# Designing a minibinder against a MarR family regulator from *Paeniglutamicibacter*: an edit-by-edit walkthrough

The target is a winged helix-turn-helix transcriptional regulator of the MarR family, a group of bacterial proteins that bind DNA; the chain used here may be only one domain of it.

Target sequence: MPTSANITPPRDLSELFRRSTHRLRRTWTAKLAPFELTPYQSRALNCLDQQRWETESSATAGLRLKDIAERMRIAPRSATEVIDQLEAKKLVTRNADPLDRRATLVSLSDEGAALAQQVRSARRTHTEEYFGRLDAQERAELARILGKLAGSSDS

The binder is an 88-residue helical minibinder.

Starting binder sequence: GAEARFVQYALRRLGRTNPEVARQARIALRSYAEDDQESLDEMLSIVAAVPPASLDDPEDREIVRAIKAYWEDDDLAALQRAVRKFRQ

Predicted complex (target, then binder):
Amino acid sequence: MPTSANITPPRDLSELFRRSTHRLRRTWTAKLAPFELTPYQSRALNCLDQQRWETESSATAGLRLKDIAERMRIAPRSATEVIDQLEAKKLVTRNADPLDRRATLVSLSDEGAALAQQVRSARRTHTEEYFGRLDAQERAELARILGKLAGSSDS
Amino acid sequence: GAEARFVQYALRRLGRTNPEVARQARIALRSYAEDDQESLDEMLSIVAAVPPASLDDPEDREIVRAIKAYWEDDDLAALQRAVRKFRQ
């Protein structure tokens, strides 16, 4: 039998919130495992995928290494290492910036773009699965409550 | 807090004898900022992926088991006991 402290008192909201968010994060990490990306590789891939979707011109879809480092909030040398790893996996390409020959632009390869799309789809599916335990009314009320706690706009 | 520092300690300790952990952890250890939950989750997942059976040092096995118990099974008490024992 668990101790009386584990069963008897009502659980506080802080503990329920911690446990639910812990489960969300752990199940997301497990969902990523089949892609065989390290965590920083996944973040860099997503960063380049977001840049590709943010530009309306396919000719300028690349990012400089320093911009990747800034978006990821990591040191430039760390960004270089992650990009080297992705290049070794054939998920990115490096090209000289035509506007500044000393700069290198990094962009997704076709394989990298396909993998980024699969990761994006997996995130959508994970969210649906995680919150699918709630019916529509519960999801709406949860969104309202969490919005109040985060200080966001539903006021 | 103390748990985040323990996970960083675990990565540094494991990395001394495990080149794959050192490689995976290098960026996380250089780039971790307090309150960066995504980075902390990434560090937890790196440690939790190490099979305890692959480790020769019993303390390394104990550290990995505690982090796996927390990360995989939400056993915060196991993590906190290891934090106290290894004093990070």
């Amino acid at each position: 039998m668990p101790t009386s402290a584990n069963i008897t008192p009502p659980r506080d909201l802080s503990e329920l919130f911690r446990r639910s968010t812990h489960r969300l994060r752990r199940t997301w990490t497990a969902k990523l495992a089949p892609f065989e990306l390290t965590p920083y590789q996944s973040r860099a891939l997503n960063c380049l995928d977001q840049q590709r979707w943010e530009t309306e011109s396919s000719a300028t879809a690349g990012l400089r290494l320093k911009d990747i480092a800034e978006r990821m909030r990591i040191a430039p040398r760390s960004a270089t290492e992650v990009i080297d790893q992705l290049e070794a996996k054939k998920l990115v390409t490096r090209n000289a910036d035509p506007l500044d020959r000393r700069a290198t632009l990094v962009s997704l390869s076709d394989e990298g773009a396909a993998l980024a799309q699969q990761v994006r789809s997996a995130r959508r599916t994970h969210t649906e699965e995680y919150f699918g335990r709630l019916d529509a009314q519960e999801r709406a009320e949860l969104a309202r409550i969490l919005g109040k706690l985060a200080g966001s706009s539903d006021s | 807090g103390a748990e985040a520092r323990f996970v960083q300690y675990a990565l540094r300790r494991l990395g001394r004898t495990n080149p794959e952990v050192a490689r995976q952890a290098r960026i996380a250890l250089r780039s971790y900022a307090e309150d960066d939950q995504e980075s902390l989750d990434e560090m937890l997942s790196i440690v939790a992926a190490v099979p305890p059976a692959s480790l020769d040092d019993p303390e390394d096995r104990e550290i990995v088991r505690a982090i796996k118990a927390y990360w995989e099974d939400d056993d915060l008490a196991a993590l906190q006991r290891a934090v106290r024992k290894f004093r990070q």

The site on the target is mostly helical and rich in positive charge. R18, R19, R25, R26, R43 and R77 all sit in or near it, along with H22, the acidic residues E15 and E81, and a patch around P39 and Y40. The starting binder met it with helix 2 (R26 to S31), helix 3 (Q37 to E42), helix 4 (Y70 to E72) and D74 in the loop that follows.

Structures and effects alike were computed: each effect came from comparing the interface scores a structure prediction model gave to two designs, and nothing was measured. Each mutant was compared with the template, meaning the best design up to that point.

## E38I

This edit was in helix 3 of the binder. E38 lay against the target's R43 and formed a salt bridge with it. What happens when that acid becomes a greasy, branched side chain?

The mutant was expected to reduce affinity, so E38 stayed. I38 still touched R43, but the salt bridge was gone. The likely reason is that an uncharged side chain could not answer the arginine's positive charge.

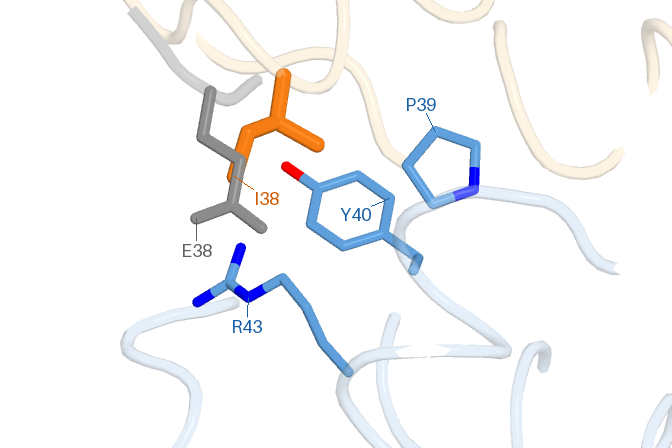
Close-up of E38I near target residues P39, Y40 and R43, with the old side chain in gray, the new one in orange and the target in blue. In every panel, a dashed line is a polar contact in that particular model; the text goes by what most predictions agree on, which may be fewer bonds.

## Y70F

Y70, in helix 4, rested on the target's H22 and also gave it a backbone hydrogen bond. The edit removed only the ring's hydroxyl.

This too was expected to reduce affinity, and the template was unchanged. F70 kept both contacts with H22, while the neighboring W71 lost its contact with R25. The contacts at position 70 itself do not explain the result.

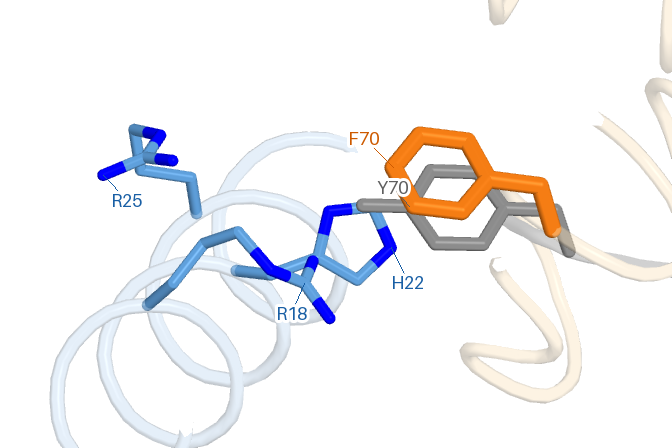
Close-up of Y70F near target residues R18, H22 and R25.

## L76A

L76, in helix 5, had no steady contact with the target. The edit trimmed a large hydrophobic side chain to a small one.

A reduction in affinity was predicted, and L76 was kept. A76 made no steady contact either, though several contacts shifted elsewhere, including the loss of Y70's backbone hydrogen bond to H22. Perhaps the larger leucine helped support the binder itself, but the contacts cannot confirm that.

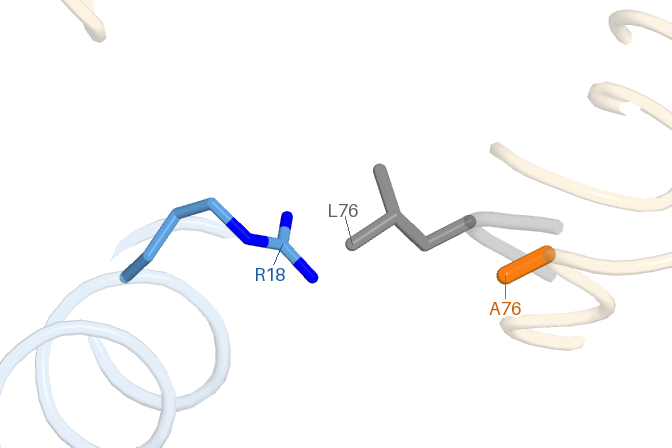
Close-up of L76A near target residue R18.

## E42D

E42, in helix 3, touched the target's P39 and formed a salt bridge with R43. The edit kept the acid but shortened its side chain by one carbon.

This mutant was expected to enhance affinity, and D42 joined the template. D42 kept the salt bridge with R43 and moved from P39 to Y40, which it both touched and hydrogen-bonded. The shorter acid probably suited this spot because it could serve R43 and Y40 together.

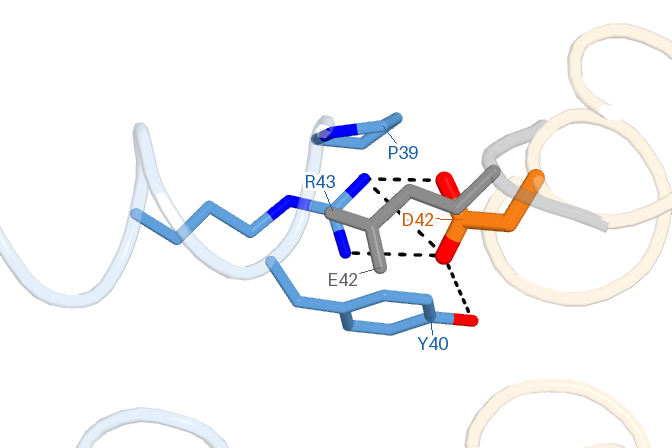
Close-up of E42D near target residues P39, Y40 and R43.

## I46V and D74H

Two edits came together. I46, in helix 3, made only marginal contact with the target's Y40. D74, in the loop after helix 4, held a salt bridge with R19.

The pair was expected to reduce affinity greatly, and neither edit was carried forward. The model could not place this mutant reliably, so its contacts cannot be read. Losing an acid beside arginines may have hurt, but the two edits were not separated.

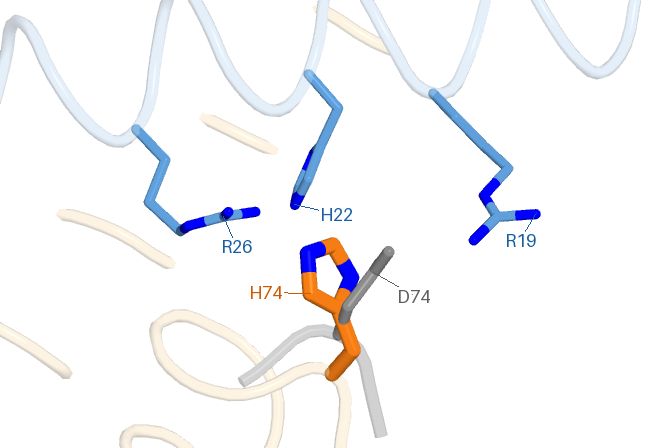
Close-up of D74H near target residues R19, H22 and R26.

## L44T

L44, in helix 3, had no steady contact with the target. Threonine is smaller and more polar.

Affinity was expected to stay about the same, and the template kept its leucine. T44 made no steady contact either. That fits a position with little direct role at the interface.

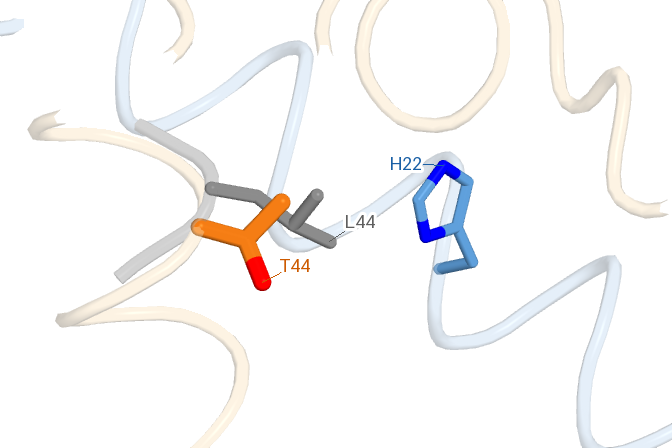
Close-up of L44T near target residue H22.

## R23Y and R30Y

Both edits were in helix 2. R23 just grazed the target's Q85. R30 was far busier: it formed a salt bridge with E81, hydrogen-bonded to S78 and lay against A75 and R77, despite sharing a positive charge with R77.

Together they were expected to reduce affinity greatly, and both arginines stayed. Y23 gained a hydrogen bond and a closer contact with Q85, but Y30 held nothing steadily. The loss of R30's charge is a likely cause, though the pair leaves the blame unassigned.

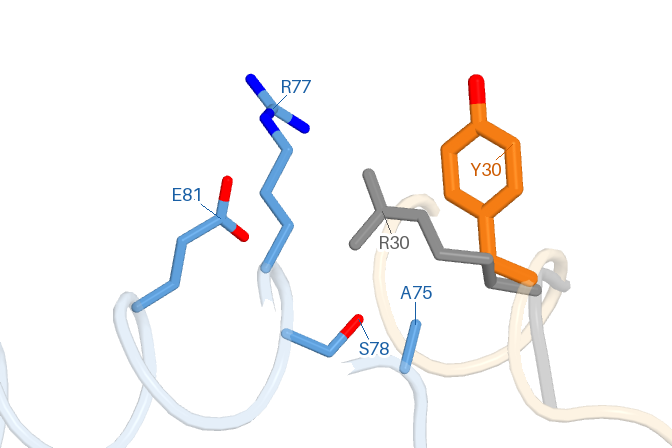
Close-up of R30Y near target residues A75, R77, S78 and E81.

## Q24K and R30T

Position 30 was changed again, this time to a small polar residue, alongside Q24K in the same helix. Q24 touched the target's T38, and R30 had the same contacts as before.

The double mutant was expected to reduce affinity, and the template did not change. K24 lost T38, and T30 made only a glancing contact with S78. Threonine carries no charge to pair with E81, which may be part of the reason.

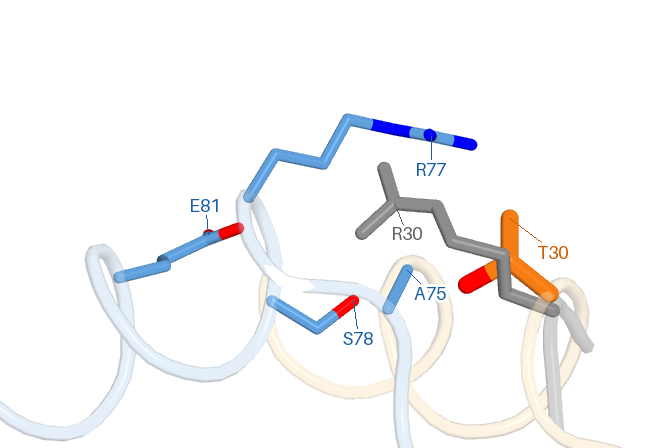
Close-up of R30T near target residues A75, R77, S78 and E81.

## R23K

Here position 23 was edited alone. R23 grazed the target's Q85, and lysine kept the positive charge on a different side chain.

The mutant was expected to enhance affinity, and K23 entered the template. Yet K23 touched Q85 as lightly as R23 had, and the only other shift was a lost contact between Q37 and R25. The contacts do not explain the gain.

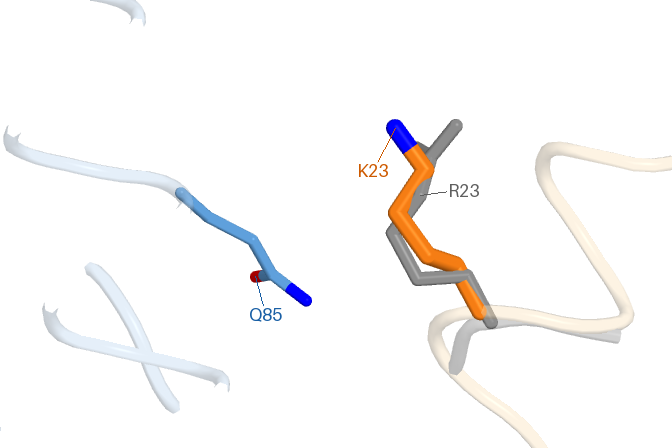
Close-up of R23K near target residue Q85.

## R26K and R30A

Both of these helix 2 arginines formed salt bridges with the target's E81, and R30 also reached R77 and S78. One edit kept the charge; the other cut the side chain back to a methyl group.

The pair was expected to reduce affinity, and both arginines remained. K26 made only slight contact with E81, and A30 hardly reached S78. With both salt bridges gone, E81 was left without a charged partner at these positions, a plausible cause that does not say which edit mattered more.

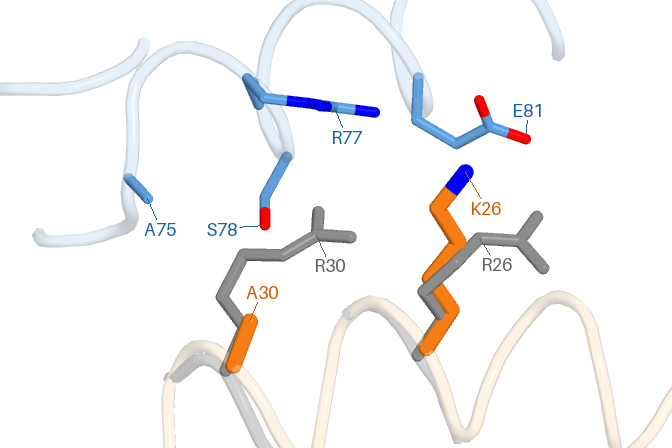
Close-up of R30A and R26K near target residues A75, R77, S78 and E81.

## Q37E and L40F

Both edits were in helix 3. Q37 made marginal contact with the target's R25, and L40 had no steady contact. The first edit added a negative charge, the second an aromatic ring.

Together they were expected to enhance affinity, and both were carried forward. E37 now lay against R18, while F40 still made no steady contact. An acid near arginines is a sensible fit, but the gain belongs to the pair, as neither edit was tried alone.

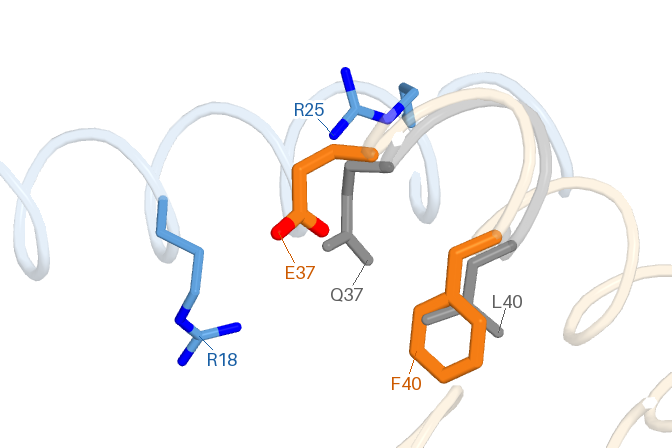
Close-up of Q37E and L40F near target residues R18 and R25.

## D41L and D74Y

Both edits removed an acid. D41, in helix 3, touched the target's R25 and formed a salt bridge with it. D74, in the loop, had its salt bridge with R19.

The double mutant was expected to enhance affinity, and both edits joined the template. L41 lay against H22 and R25. Y74 touched E15, R19 and H22 and hydrogen-bonded to E15. E38 and D42 now both formed salt bridges with R25, so that arginine still had acidic partners. The broader contact of the new side chains may have outweighed the lost charges, though their shares are unknown.

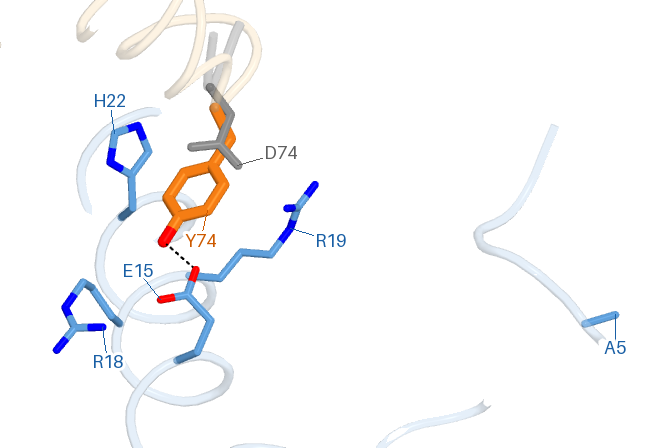
Close-up of D74Y near target residues A5, E15, R18, R19 and H22.

## E38Y and Y74N

E38 now formed a salt bridge with the target's R25, and Y74 had its contacts with E15, R19 and H22. The edits put an aromatic ring at 38 and took one away at 74.

This pair was expected to reduce affinity greatly, and the template held. Y38 touched R25 and R43 but had no salt bridge, and N74 only skimmed R18, R19 and H22. Lost charge at 38 and lost ring area at 74 could both have contributed.

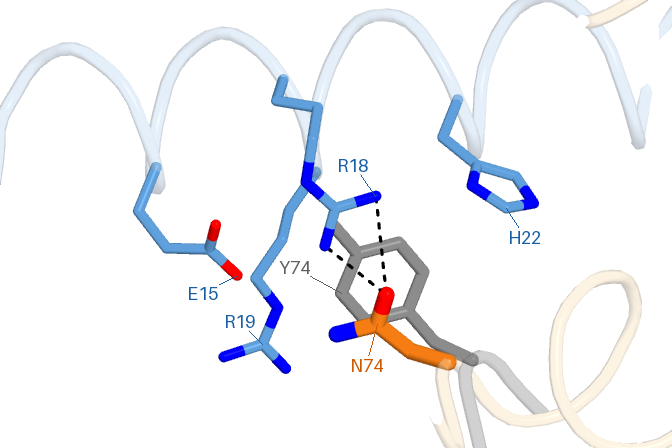
Close-up of Y74N near target residues E15, R18, R19 and H22.

## A28V and D42E

A28, in helix 2, touched the target's Y40. D42 touched Y40 too and formed salt bridges with R25 and R43. The second edit restored the longer acid of the starting design.

The mutant was expected to reduce affinity, and neither edit was kept. V28 still touched Y40, while E42 reached P39 and Y40 but lost its salt bridge with R43. That agrees with the earlier gain from E42D, though A28V may also have played a part.

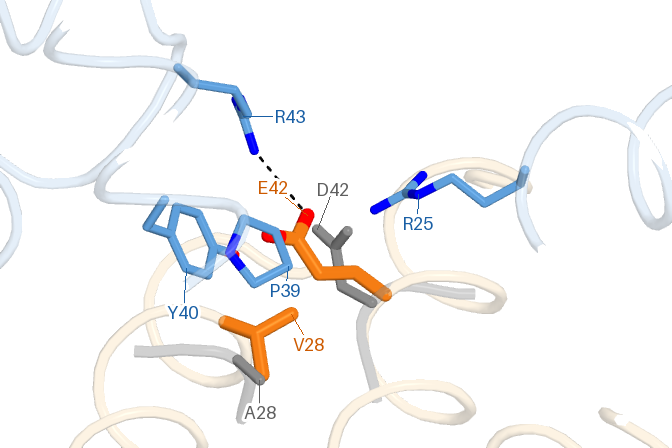
Close-up of D42E and A28V near target residues R25, P39, Y40 and R43.

## R26K

This edit had appeared before beside R30A; here it stood alone. R26 formed a salt bridge with the target's E81.

Affinity was expected to hold roughly level, and the template kept R26. K26 retained the salt bridge and also lay against E81. Either positive side chain seemed able to answer this acid while R30 was in place.

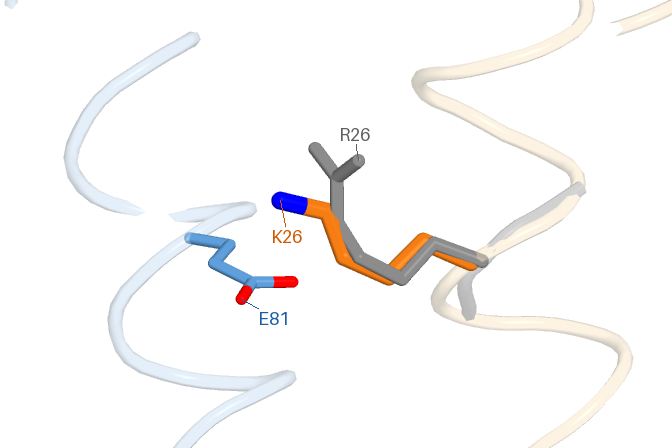
Close-up of R26K near target residue E81.

## W71N

W71, in helix 4, lay across the target's R25, R26 and T29 and gave H22 a backbone hydrogen bond. Asparagine is much smaller and polar.

A large reduction in affinity was predicted, and W71 stayed. N71 hydrogen-bonded to H22 and R26 but touched only R26 broadly, losing R25 and T29. New hydrogen bonds apparently did not make up for the missing aromatic surface.

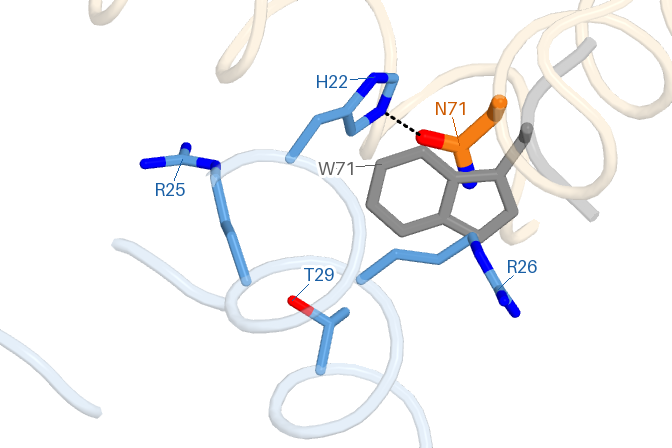
Close-up of W71N near target residues H22, R25, R26 and T29.

## E37L and L44Y

E37, in helix 3, lay against the target's R18, and L44 just brushed H22. The edits swapped an acid for a hydrophobic residue and a leucine for a larger aromatic one.

The pair was expected to reduce affinity, and the template was unchanged. L37 moved to T21, Y44 found no steady contact, and Y74 lost its hydrogen bond to E15. Giving up a negative charge near R18 may have mattered, but L44Y clouds the reading.

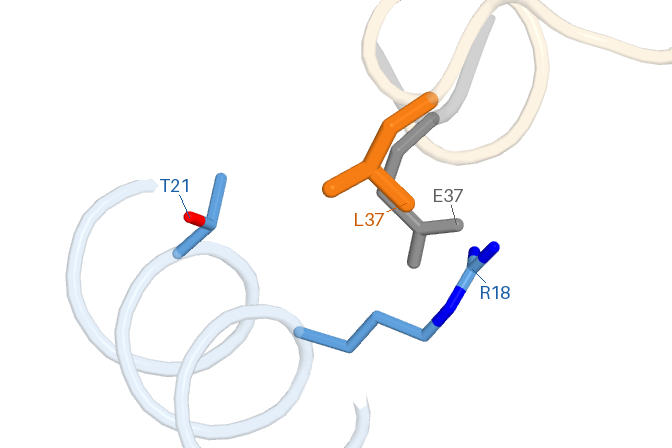
Close-up of E37L near target residues R18 and T21.

## Y74G

Y74 touched the target's E15, R19 and H22 and hydrogen-bonded to E15. Glycine removed the whole side chain, with no other edit alongside.

The mutant was expected to reduce affinity, and Y74 was retained. G74 made no steady contact, and Y70 lost its backbone hydrogen bond to H22. The likely reason is simple: there was no side chain left to fill the space or bond to E15.

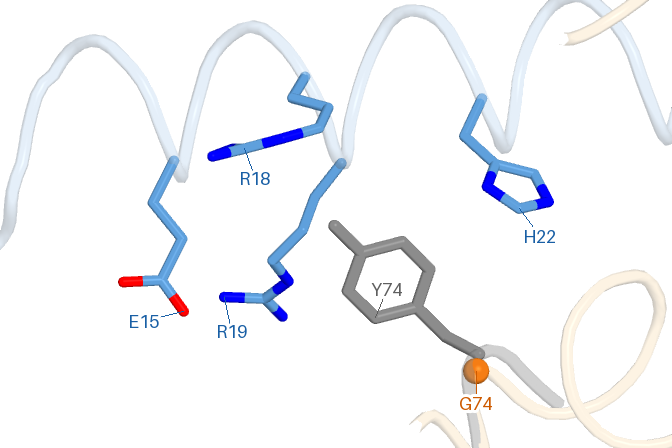
Close-up of Y74G near target residues E15, R18, R19 and H22.

## The final design

The best design was the template carrying R23K, Q37E, L40F, D41L, E42D and D74Y. It was expected to enhance affinity greatly over the starting binder, and its interface was predicted with confidence.

Final binder sequence: GAEARFVQYALRRLGRTNPEVAKQARIALRSYAEDDEESFLDMLSIVAAVPPASLDDPEDREIVRAIKAYWEDYDLAALQRAVRKFRQ

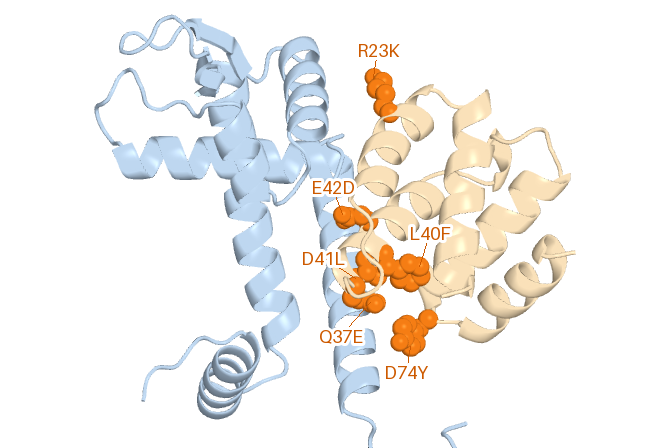
The whole final complex, with the target in pale blue, the binder in pale orange and the side chains that differ from the start as orange spheres.

## What this target wants from a binder

The predictions favor a long, positively charged side chain at position 30, where arginine reached the target's E81, S78 and R77. Tyrosine, threonine and alanine were all predicted to do worse there, though each came with a second edit. At 26, lysine did about as well as arginine when changed alone, so charge seems to matter more than the exact residue.

Opposite the target's arginines, they favor acids in helix 3. E38 should stay acidic: isoleucine alone was predicted to be worse, and tyrosine fared badly in a pair. At 42, the shorter aspartate looks better than glutamate. An acid at 37 looks helpful, but every test there was paired. Not every position needs one, since L41 came in with a predicted gain, also as part of a pair.

Around H22, they favor broad aromatic side chains. W71 should not be traded for a small polar residue, Y70 should keep its hydroxyl even though the contacts don't show why, and Y74 should not be cut to glycine.

Away from direct contact, L76 is best left large, while L44 tolerated threonine. K23 is worth keeping, with its benefit unexplained. Above all, avoid removing a charge that already has a partner on the target unless the replacement brings contacts of its own.